# Substitutions in a nanobody designed against an N-acetyltransferase

The target is an N-acetyltransferase from an Actinomycetes bacterium.

Target sequence: MTQAEQVQHVPERSRFELACTGGPAVLTYVRTGDRVVLDHTLVPAACEGQGLGSALARAALTWASQEGLVVVPQCWFVRGWIERHHGEIALTTA

Starting nanobody, numbered sequentially along the chain: QVQLVESGGGLVQAGGSLRLSCTASGYTFSILLMAWYRQAPGKERELVAAIYRDDYIVYADSVKGRFTISRDNTKNTVSLQMDSLKPEDTAVYYCNALVDDSARRKNRHFWGQGTQVTVSS

Modelled complex:
């Protein structure tokens, strides 16, 4: 299966996860009402270079779009992802 | 530059204990994750334990219940308490930090030089 299909949303820890030999790769957020701050993308050393950050960003942004949230892409990786994939996901950003 | 300084390795008899310490210095950015990896002769480097920014902790199955990772948030120090050591724990232990360098739009892994742990029968 693709990496994107294996991303899990863990709302009780406010993050998205992907399995990785060195512990999960994660994208963390802080949600307040209809706003969500995407603050960090963490990929363990053992899993670098495998597109996990991109899969996490896609899943988080797709979720935020479906929920109608205002996205604050505080995480530089997510901000770059949005630029590189302009128009792929309908987003309201702040 | 980011530097990781490890200490606490050495020779110990099976069943004994060691405490490794690693301090990150020389940076102005957030540490997202600190971890210990180990590499035994002829083997691939493997995760031992990691502690994430939100205090989530991961252990390799082989050390779970025997090793404890902890962090001092005020000093950017991570420690690994290794109890009930076995000969198969013999390895070079490496400190690892994932650092968020937002000014350069880059997350970087930094590594210590490693500290030898030898567990004799």
């Amino acid at each position: 299966m693709t990496q994107a299909e294996q991303v899990q949303h863990v709302p009780e820890r406010s993050r998205f996860e992907l399995a990785c030999t060195g512990g999960p790769a994660v994208l963390t957020y802080v949600r307040t009402g209809d706003r969500v701050v995407l603050d960090h993308t963490l990929v363990p050393a053992a899993c670098e270079g495998q597109g996990l950050g991109s899969a996490l960003a896609r899943a988080a942004l797709t979720w935020a779009s479906q929920e109608g949230l205002v996205v604050v892409p505080q995480c530089w990786f997510v901000r770059g992802w949005i630029e590189r994939h302009h128009g792929e996901i309908a987003l309201t950003t702040a | 530059q980011v530097q990781l300084v490890e200490s606490g390795g050495g020779l110990v008899q099976a069943g004994g204990s060691l405490r490794l310490s690693c301090t990150a210095s020389g940076y102005t950015f957030s540490i997202l994750l600190m971890a210990w990896y180990r590499q035994a002769p002829g083997k691939e480097r493997e995760l031992v334990a990691a502690i994430y920014r939100d205090d989530y902790i991961v252990y390799a199955d082989s050390v779970k219940g025997r090793f404890t990772i902890s962090r001092d948030n005020t000093k950017n120090t991570v420690s690994l308490q290794m109890d009930s050591l076995k000969p198969e724990d013999t390895a070079v232990y490496y400190c690892n930090a994932l650092v968020d360098d937002s000014a350069r739009r880059k997350n970087r892994h930094f590594w210590g030089q490693g500290t030898q742990v030898t567990v004799s029968s």

Every structure and binding effect described here is computed, not measured.

## D100W and N107F

In the binder's CDR3, D100 and N107 both hydrogen-bond to target W76, and N107 also bonds to the backbone of target T41. Suppose both become aromatic. What happens to binding?

Result: It likely weakens sharply, and the starting design remains the running best. No reliable binding arrangement emerges. Lost hydrogen bonds or added bulk could explain this, and either substitution may be responsible.

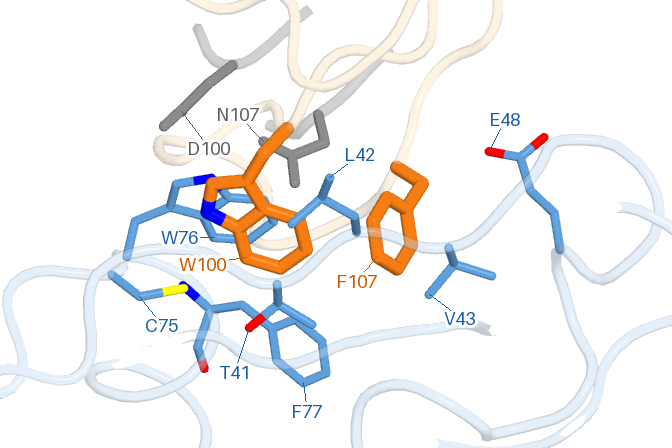
D100W and N107F overlaid on the earlier pose near target T41, L42 and W76, with old side chains gray, new ones orange and target residues blue. These views use one predicted model apiece and draw its polar contacts as dashes; the description keeps to bonds found in a majority of the models.

## S102R and R105E

In CDR3, S102 grazes target W76, while R105 rests against it, close to the positive target R79. In what direction, if any, do these substitutions move binding?

Result: Upward, by prediction, so both are kept. E105 still touches W76, and R102 finds no consistent partner here. Removing the repulsion with R79 is a plausible reason, though the substitutions are not tested separately.

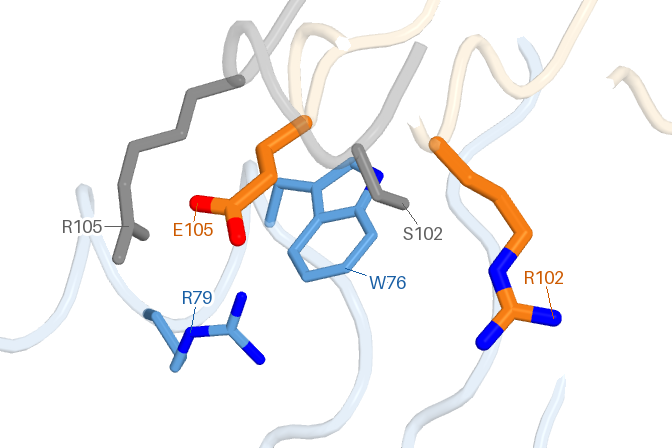
S102R and R105E, with target W76 and R79.

## L32E

The binder's L32, in CDR1, lies against target H40 and L42. Does glutamate here make a weaker binder?

Result: No, a stronger one is predicted, and it becomes the running best. E32 touches the same residues, while binder D100 gains contact with both, including a hydrogen bond to H40. The benefit may come through this better seating of CDR3.

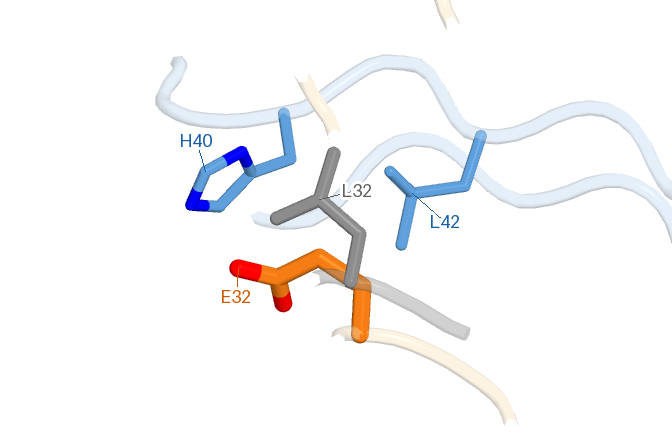
L32E beside target H40 and L42.

## E105L

Binder E105 leans on target W76. Suppose leucine takes its place. How does binding respond?

Result: It probably weakens, so E105 stays. Leucine also reaches W76, but binder E32 loses touch with target H40. A greasy side chain seems a poor exchange for a negative charge near target R79.

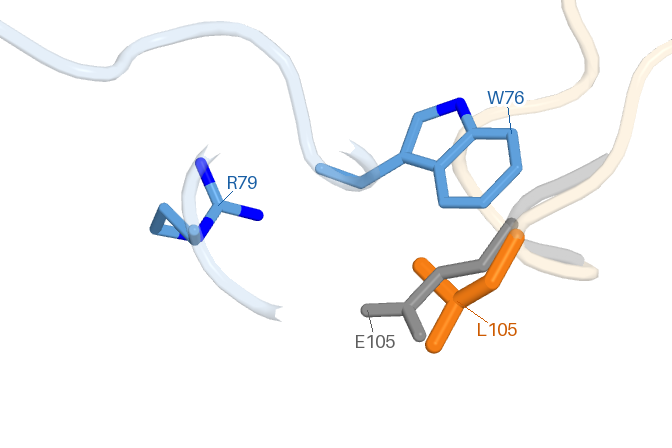
E105L near target W76 and R79.

## R102H and N107R

In the running best, R102 now hydrogen-bonds to target H40 and the backbone of D39 and Q74. Binder N107 bonds to the backbone of target T41 and V43. Which way does changing both move binding?

Result: Steeply downward in the prediction, and both are dropped. The complex cannot be modelled with confidence. Histidine may lack arginine's reach, while arginine may be too long for asparagine's place against the backbone.

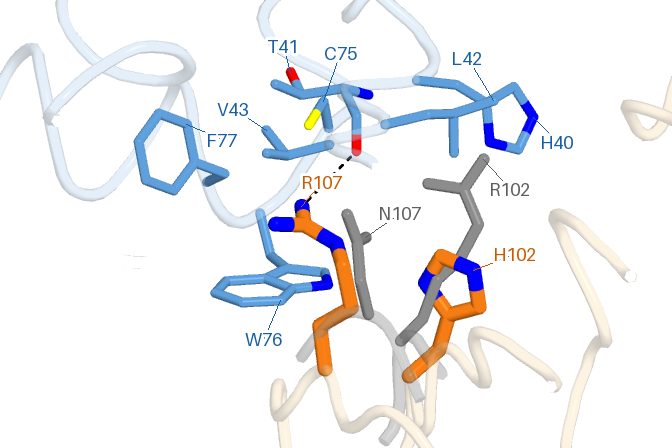
R102H and N107R, with target H40, T41, V43 and W76.

## Y52G and D100E

Y52, in CDR2, touches target P24 and V26 and hydrogen-bonds to the P24 backbone. Binder D100 bonds to target H40 and W76. Is the binder weaker with glycine and glutamate in these places?

Result: Yes, it is predicted to be far weaker, and neither is kept. Its placement on the target becomes uncertain. Glycine removes a whole ring, and the longer acid may misalign hydrogen bonds, but their shares are unknown.

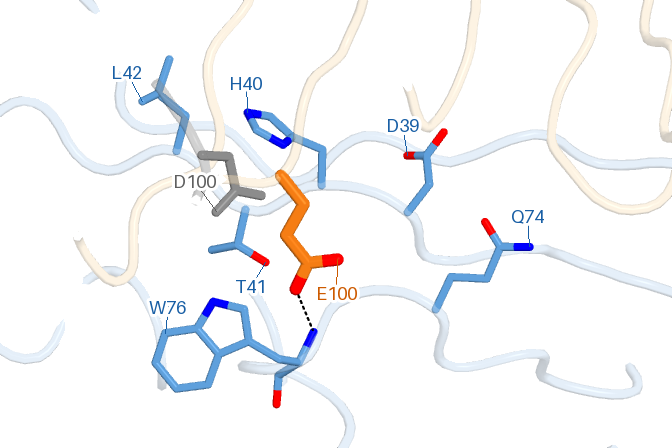
D100E near target H40, L42 and W76.

## Y56W and H109Y

CDR2's Y56 contacts target R13, R15 and P24. CDR3's H109 lies against target P44 and A45 and hydrogen-bonds to the backbone of V43 and A45. Suppose both rings are enlarged. What happens?

Result: Binding likely improves, giving a new running best. W56 covers target R15, E17, P24 and V26, while Y109 keeps the V43 bond and reaches E48. Broader coverage may outweigh the loss of the A45 bond and of a salt bridge between binder D54 and target R13. Either ring could supply the gain.

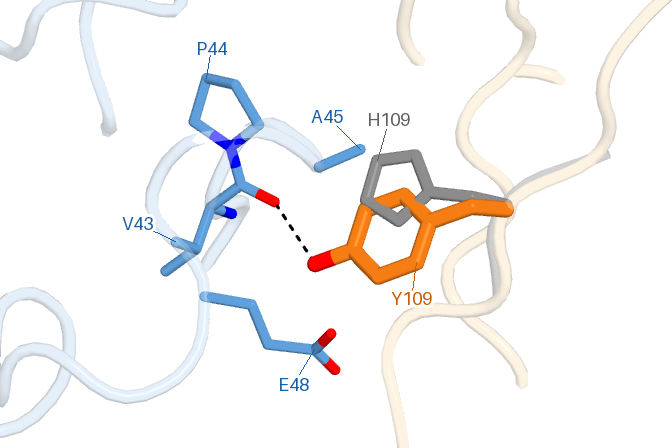
H109Y beside target V43, P44, A45 and E48.

## L33Y

L33, in CDR1, touches target P44. Where does tyrosine take binding?

Result: Upward, according to the prediction, and Y33 is carried forward. It keeps P44 and adds a hydrogen bond to the backbone of target G22, which framework Y37 now also touches. Tyrosine seems to bridge two target loops, and glycine's lack of a side chain leaves its backbone easy to approach.

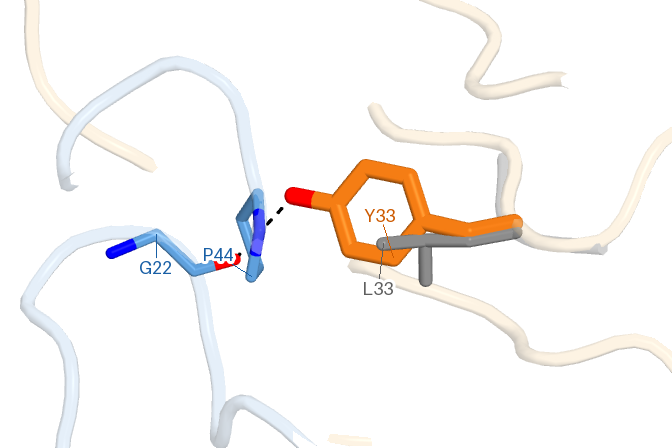
L33Y with target G22 and P44.

## W56Q and E105I

Binder W56 spans target R15, E17, P24 and V26, and E105 meets target W76. Do glutamine and isoleucine weaken binding?

Result: Yes, greatly, by prediction, so the running best stands. Q56 hydrogen-bonds to R15 but gives up the broad surface, and I105 has no lasting contact. Binder D100 also loses target H40. Both substitutions may contribute.

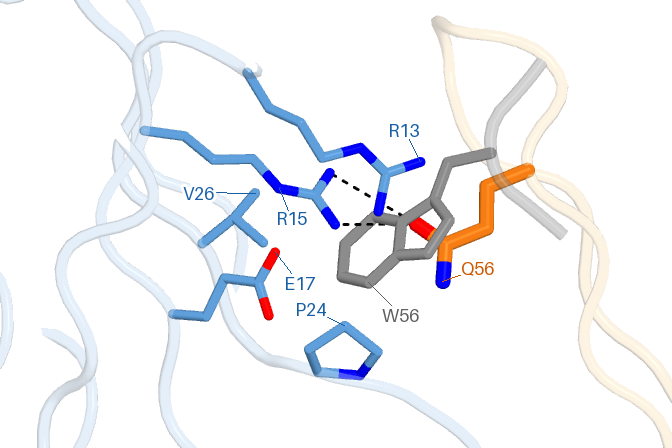
W56Q near target R15, E17, P24 and V26.

## Y109I

Binder Y109 lies along target P44, A45 and E48 and bonds to the V43 backbone. Suppose it becomes isoleucine. What follows?

Result: Binding probably falls a long way, and Y109 stays. I109 touches only A45, and binder D100 loses its close fit against target H40 and L42. This site appears to favor a flat ring that can hydrogen-bond, as histidine and tyrosine both do.

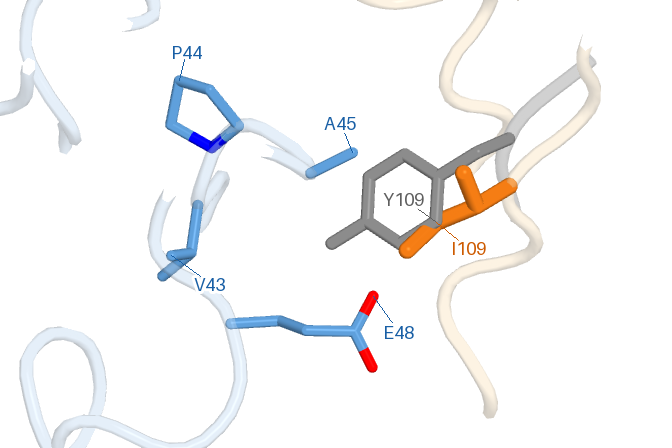
Y109I beside target V43, P44, A45 and E48.

## E32I

In the running best, E32 contacts target L42. In which direction does isoleucine shift binding?

Result: Far downward in the model, so E32 is retained. Isoleucine still meets L42, but binder D100 loses that contact as Y33 and Y52 gain it. Pairing hydrophobic side chains evidently is not enough, perhaps because the surrounding loops settle differently.

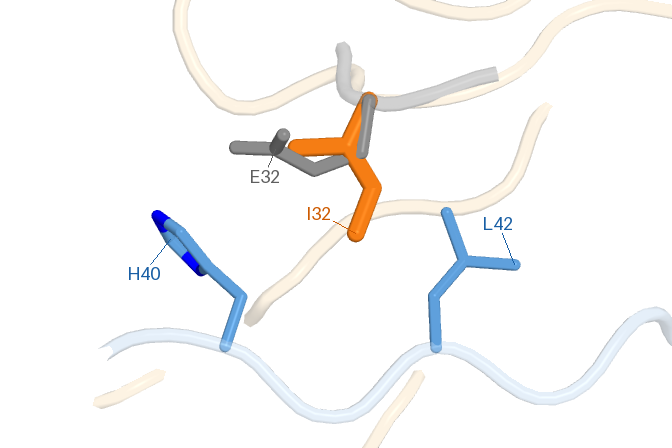
E32I near target H40 and L42.

## Y33R

Binder Y33 bonds to the backbone of target G22 and rests on P44. Does arginine make the binder weaker?

Result: Yes, weaker binding is expected, and Y33 stays. R33 preserves the G22 bond but loses P44, and new hydrogen bonds elsewhere do not compensate. With leucine offering only the P44 contact and arginine only the bond, tyrosine's advantage is probably that it provides both.

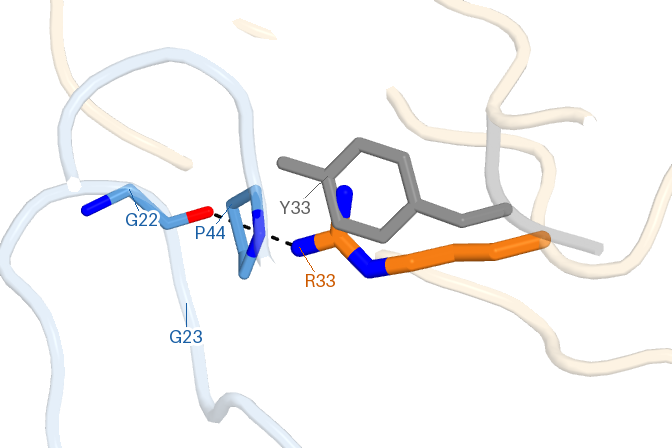
Y33R with target G22, G23 and P44.

## L98D and D101E

In CDR3, L98 sits against target L42, while D101 only brushes target W76. Suppose both substitutions are made. How does binding fare?

Result: It likely becomes much weaker, and the pair is discarded. No dependable complex is predicted. A charge pressed against hydrophobic L42 is the more obvious suspect, although D101E cannot be cleared.

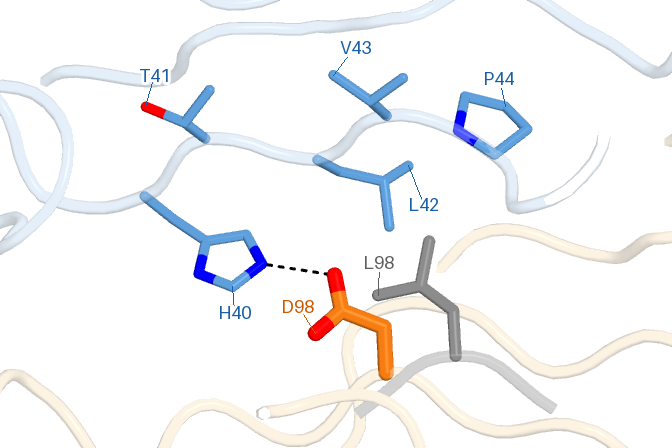
L98D near target H40, L42 and P44.

## E105V

Binder E105 still lies against target W76. Which way does valine move binding?

Result: Sharply downward, by prediction, leaving the running best unchanged. V105 touches W76, but binder D100 loses its bond to that residue, and R102 its bond to the target D39 backbone. Besides removing the charge, a short, branched side chain may distort CDR3.

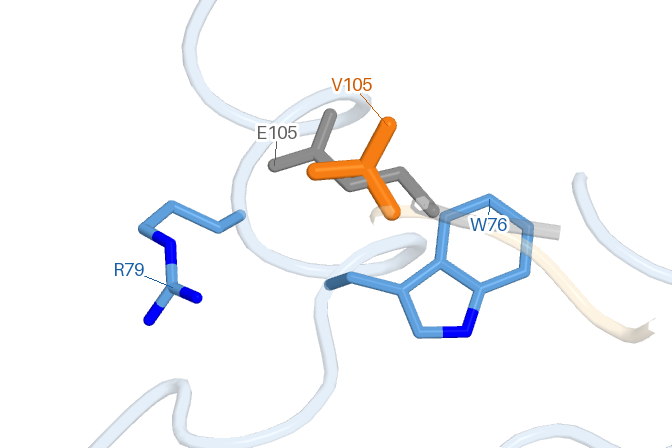
E105V near target W76 and R79.

## E105D

Aspartate keeps the charge of binder E105 but shortens the side chain that meets target W76. Is the binder weaker for it?

Result: Yes, it is predicted to be, so glutamate remains. D105 still touches W76, while binder R102 loses its bond to the target Q74 backbone. Together with the leucine and valine designs, this suggests that both length and charge matter.

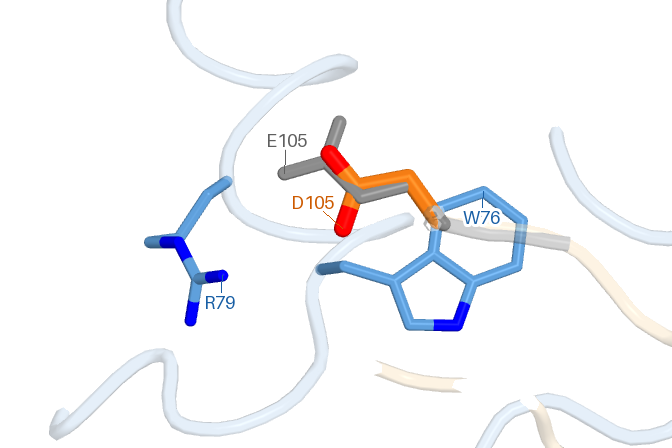
E105D near target W76 and R79.

## D100G

Binder D100 hydrogen-bonds to target H40 and W76 and fits against L42. Suppose its side chain is removed. What happens to binding?

Result: It probably weakens greatly, and D100 is kept. Glycine holds no stable contact, and binder R102 loses its bonds to the backbone of target D39 and Q74. The aspartate seems both to grip the target and to organize its own loop.

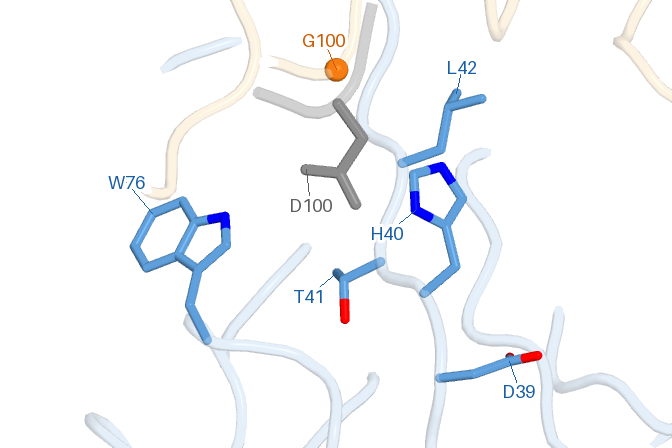
D100G near target D39, H40, L42 and W76.

## K106R

K106, in CDR3, makes only glancing contact with target W76. In what direction, if any, does arginine move binding?

Result: Predicted binding stays about level, and K106 remains. Arginine is just as peripheral, so exchanging one positive side chain for another probably alters little.

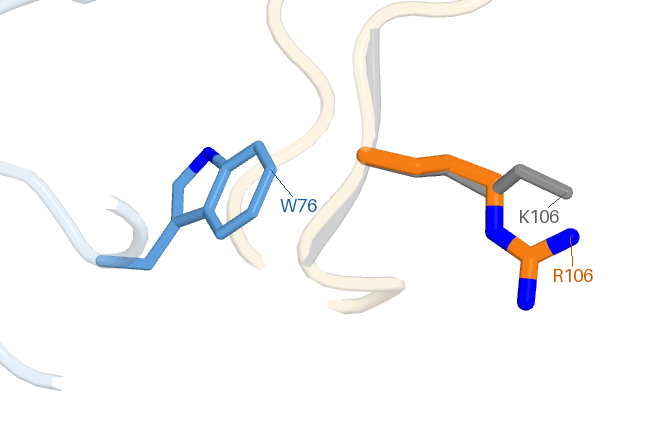
K106R near target W76.

## E32S

Binder E32 rests against target L42. Does the small, polar serine weaken binding?

Result: Yes, a large loss is predicted, and E32 stays. S32 touches target H40 instead. Binder D100 loses L42, while R102 and N107 lose backbone bonds to target D39 and T41. Since leucine, isoleucine and serine each trail glutamate, a long acidic side chain may help position CDR3, though its direct contacts do not show how.

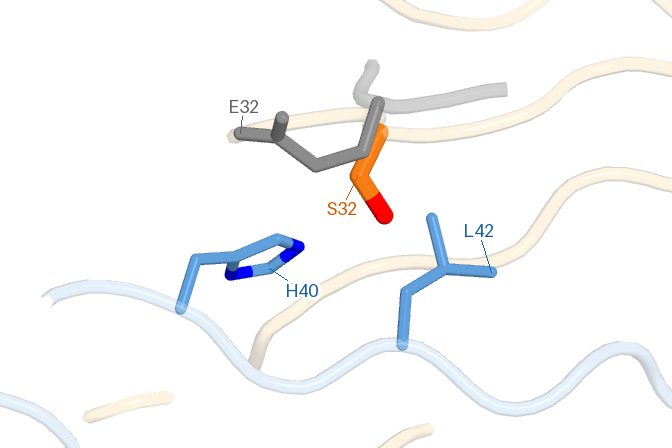
E32S near target H40 and L42.

## The best design and what this target wants

The best design carries L32E, L33Y, Y56W, S102R, R105E and H109Y. It is predicted to bind far better than the starting nanobody, with a confidently modelled interface.

Its sequence: QVQLVESGGGLVQAGGSLRLSCTASGYTFSIEYMAWYRQAPGKERELVAAIYRDDWIVYADSVKGRFTISRDNTKNTVSLQMDSLKPEDTAVYYCNALVDDRAREKNRYFWGQGTQVTVSS

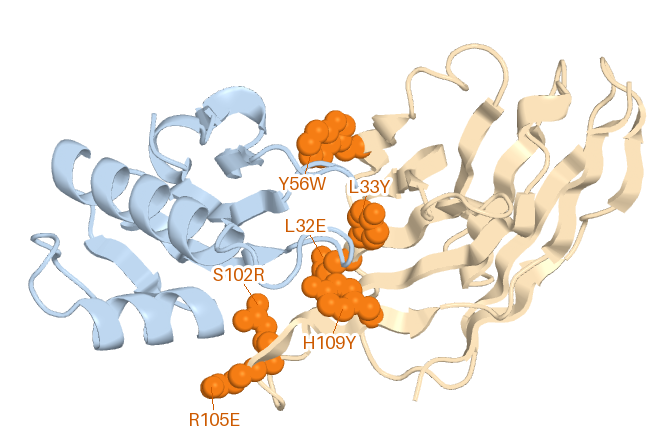
The final complex, with the target pale blue, the binder pale orange and side chains that differ from the start shown as orange spheres.

The predictions favor a polar CDR3 network along target D39 to V43 and the nearby Q74 and W76. Binder D100 bonds to H40 and W76, while R102 and N107 bond to target backbone. D100 has the most direct support, since R102 and N107 change only in paired substitutions. Binder L98 supplies a hydrophobic partner for target L42.

Around this network, the predictions favor aromatic rings. Binder Y33 links target G22 and P44, and Y109 lies along V43, P44, A45 and E48. In CDR2, Y52 bonds to the P24 backbone and W56 covers R15, E17, P24 and V26, with binder D54 forming a salt bridge to target R15. Glutamate is preferred at binder positions 32 and 105, while position 106 accepts lysine or arginine.

The predictions argue against hydrophobic or shorter replacements for either glutamate, against giving up the rings at 33 and 109, and against removing D100's side chain. Paired substitutions also suggest avoiding bulk at 100 and 107, charge at 98, smaller side chains at 52 and 56, and a positive charge at 105 near target R79.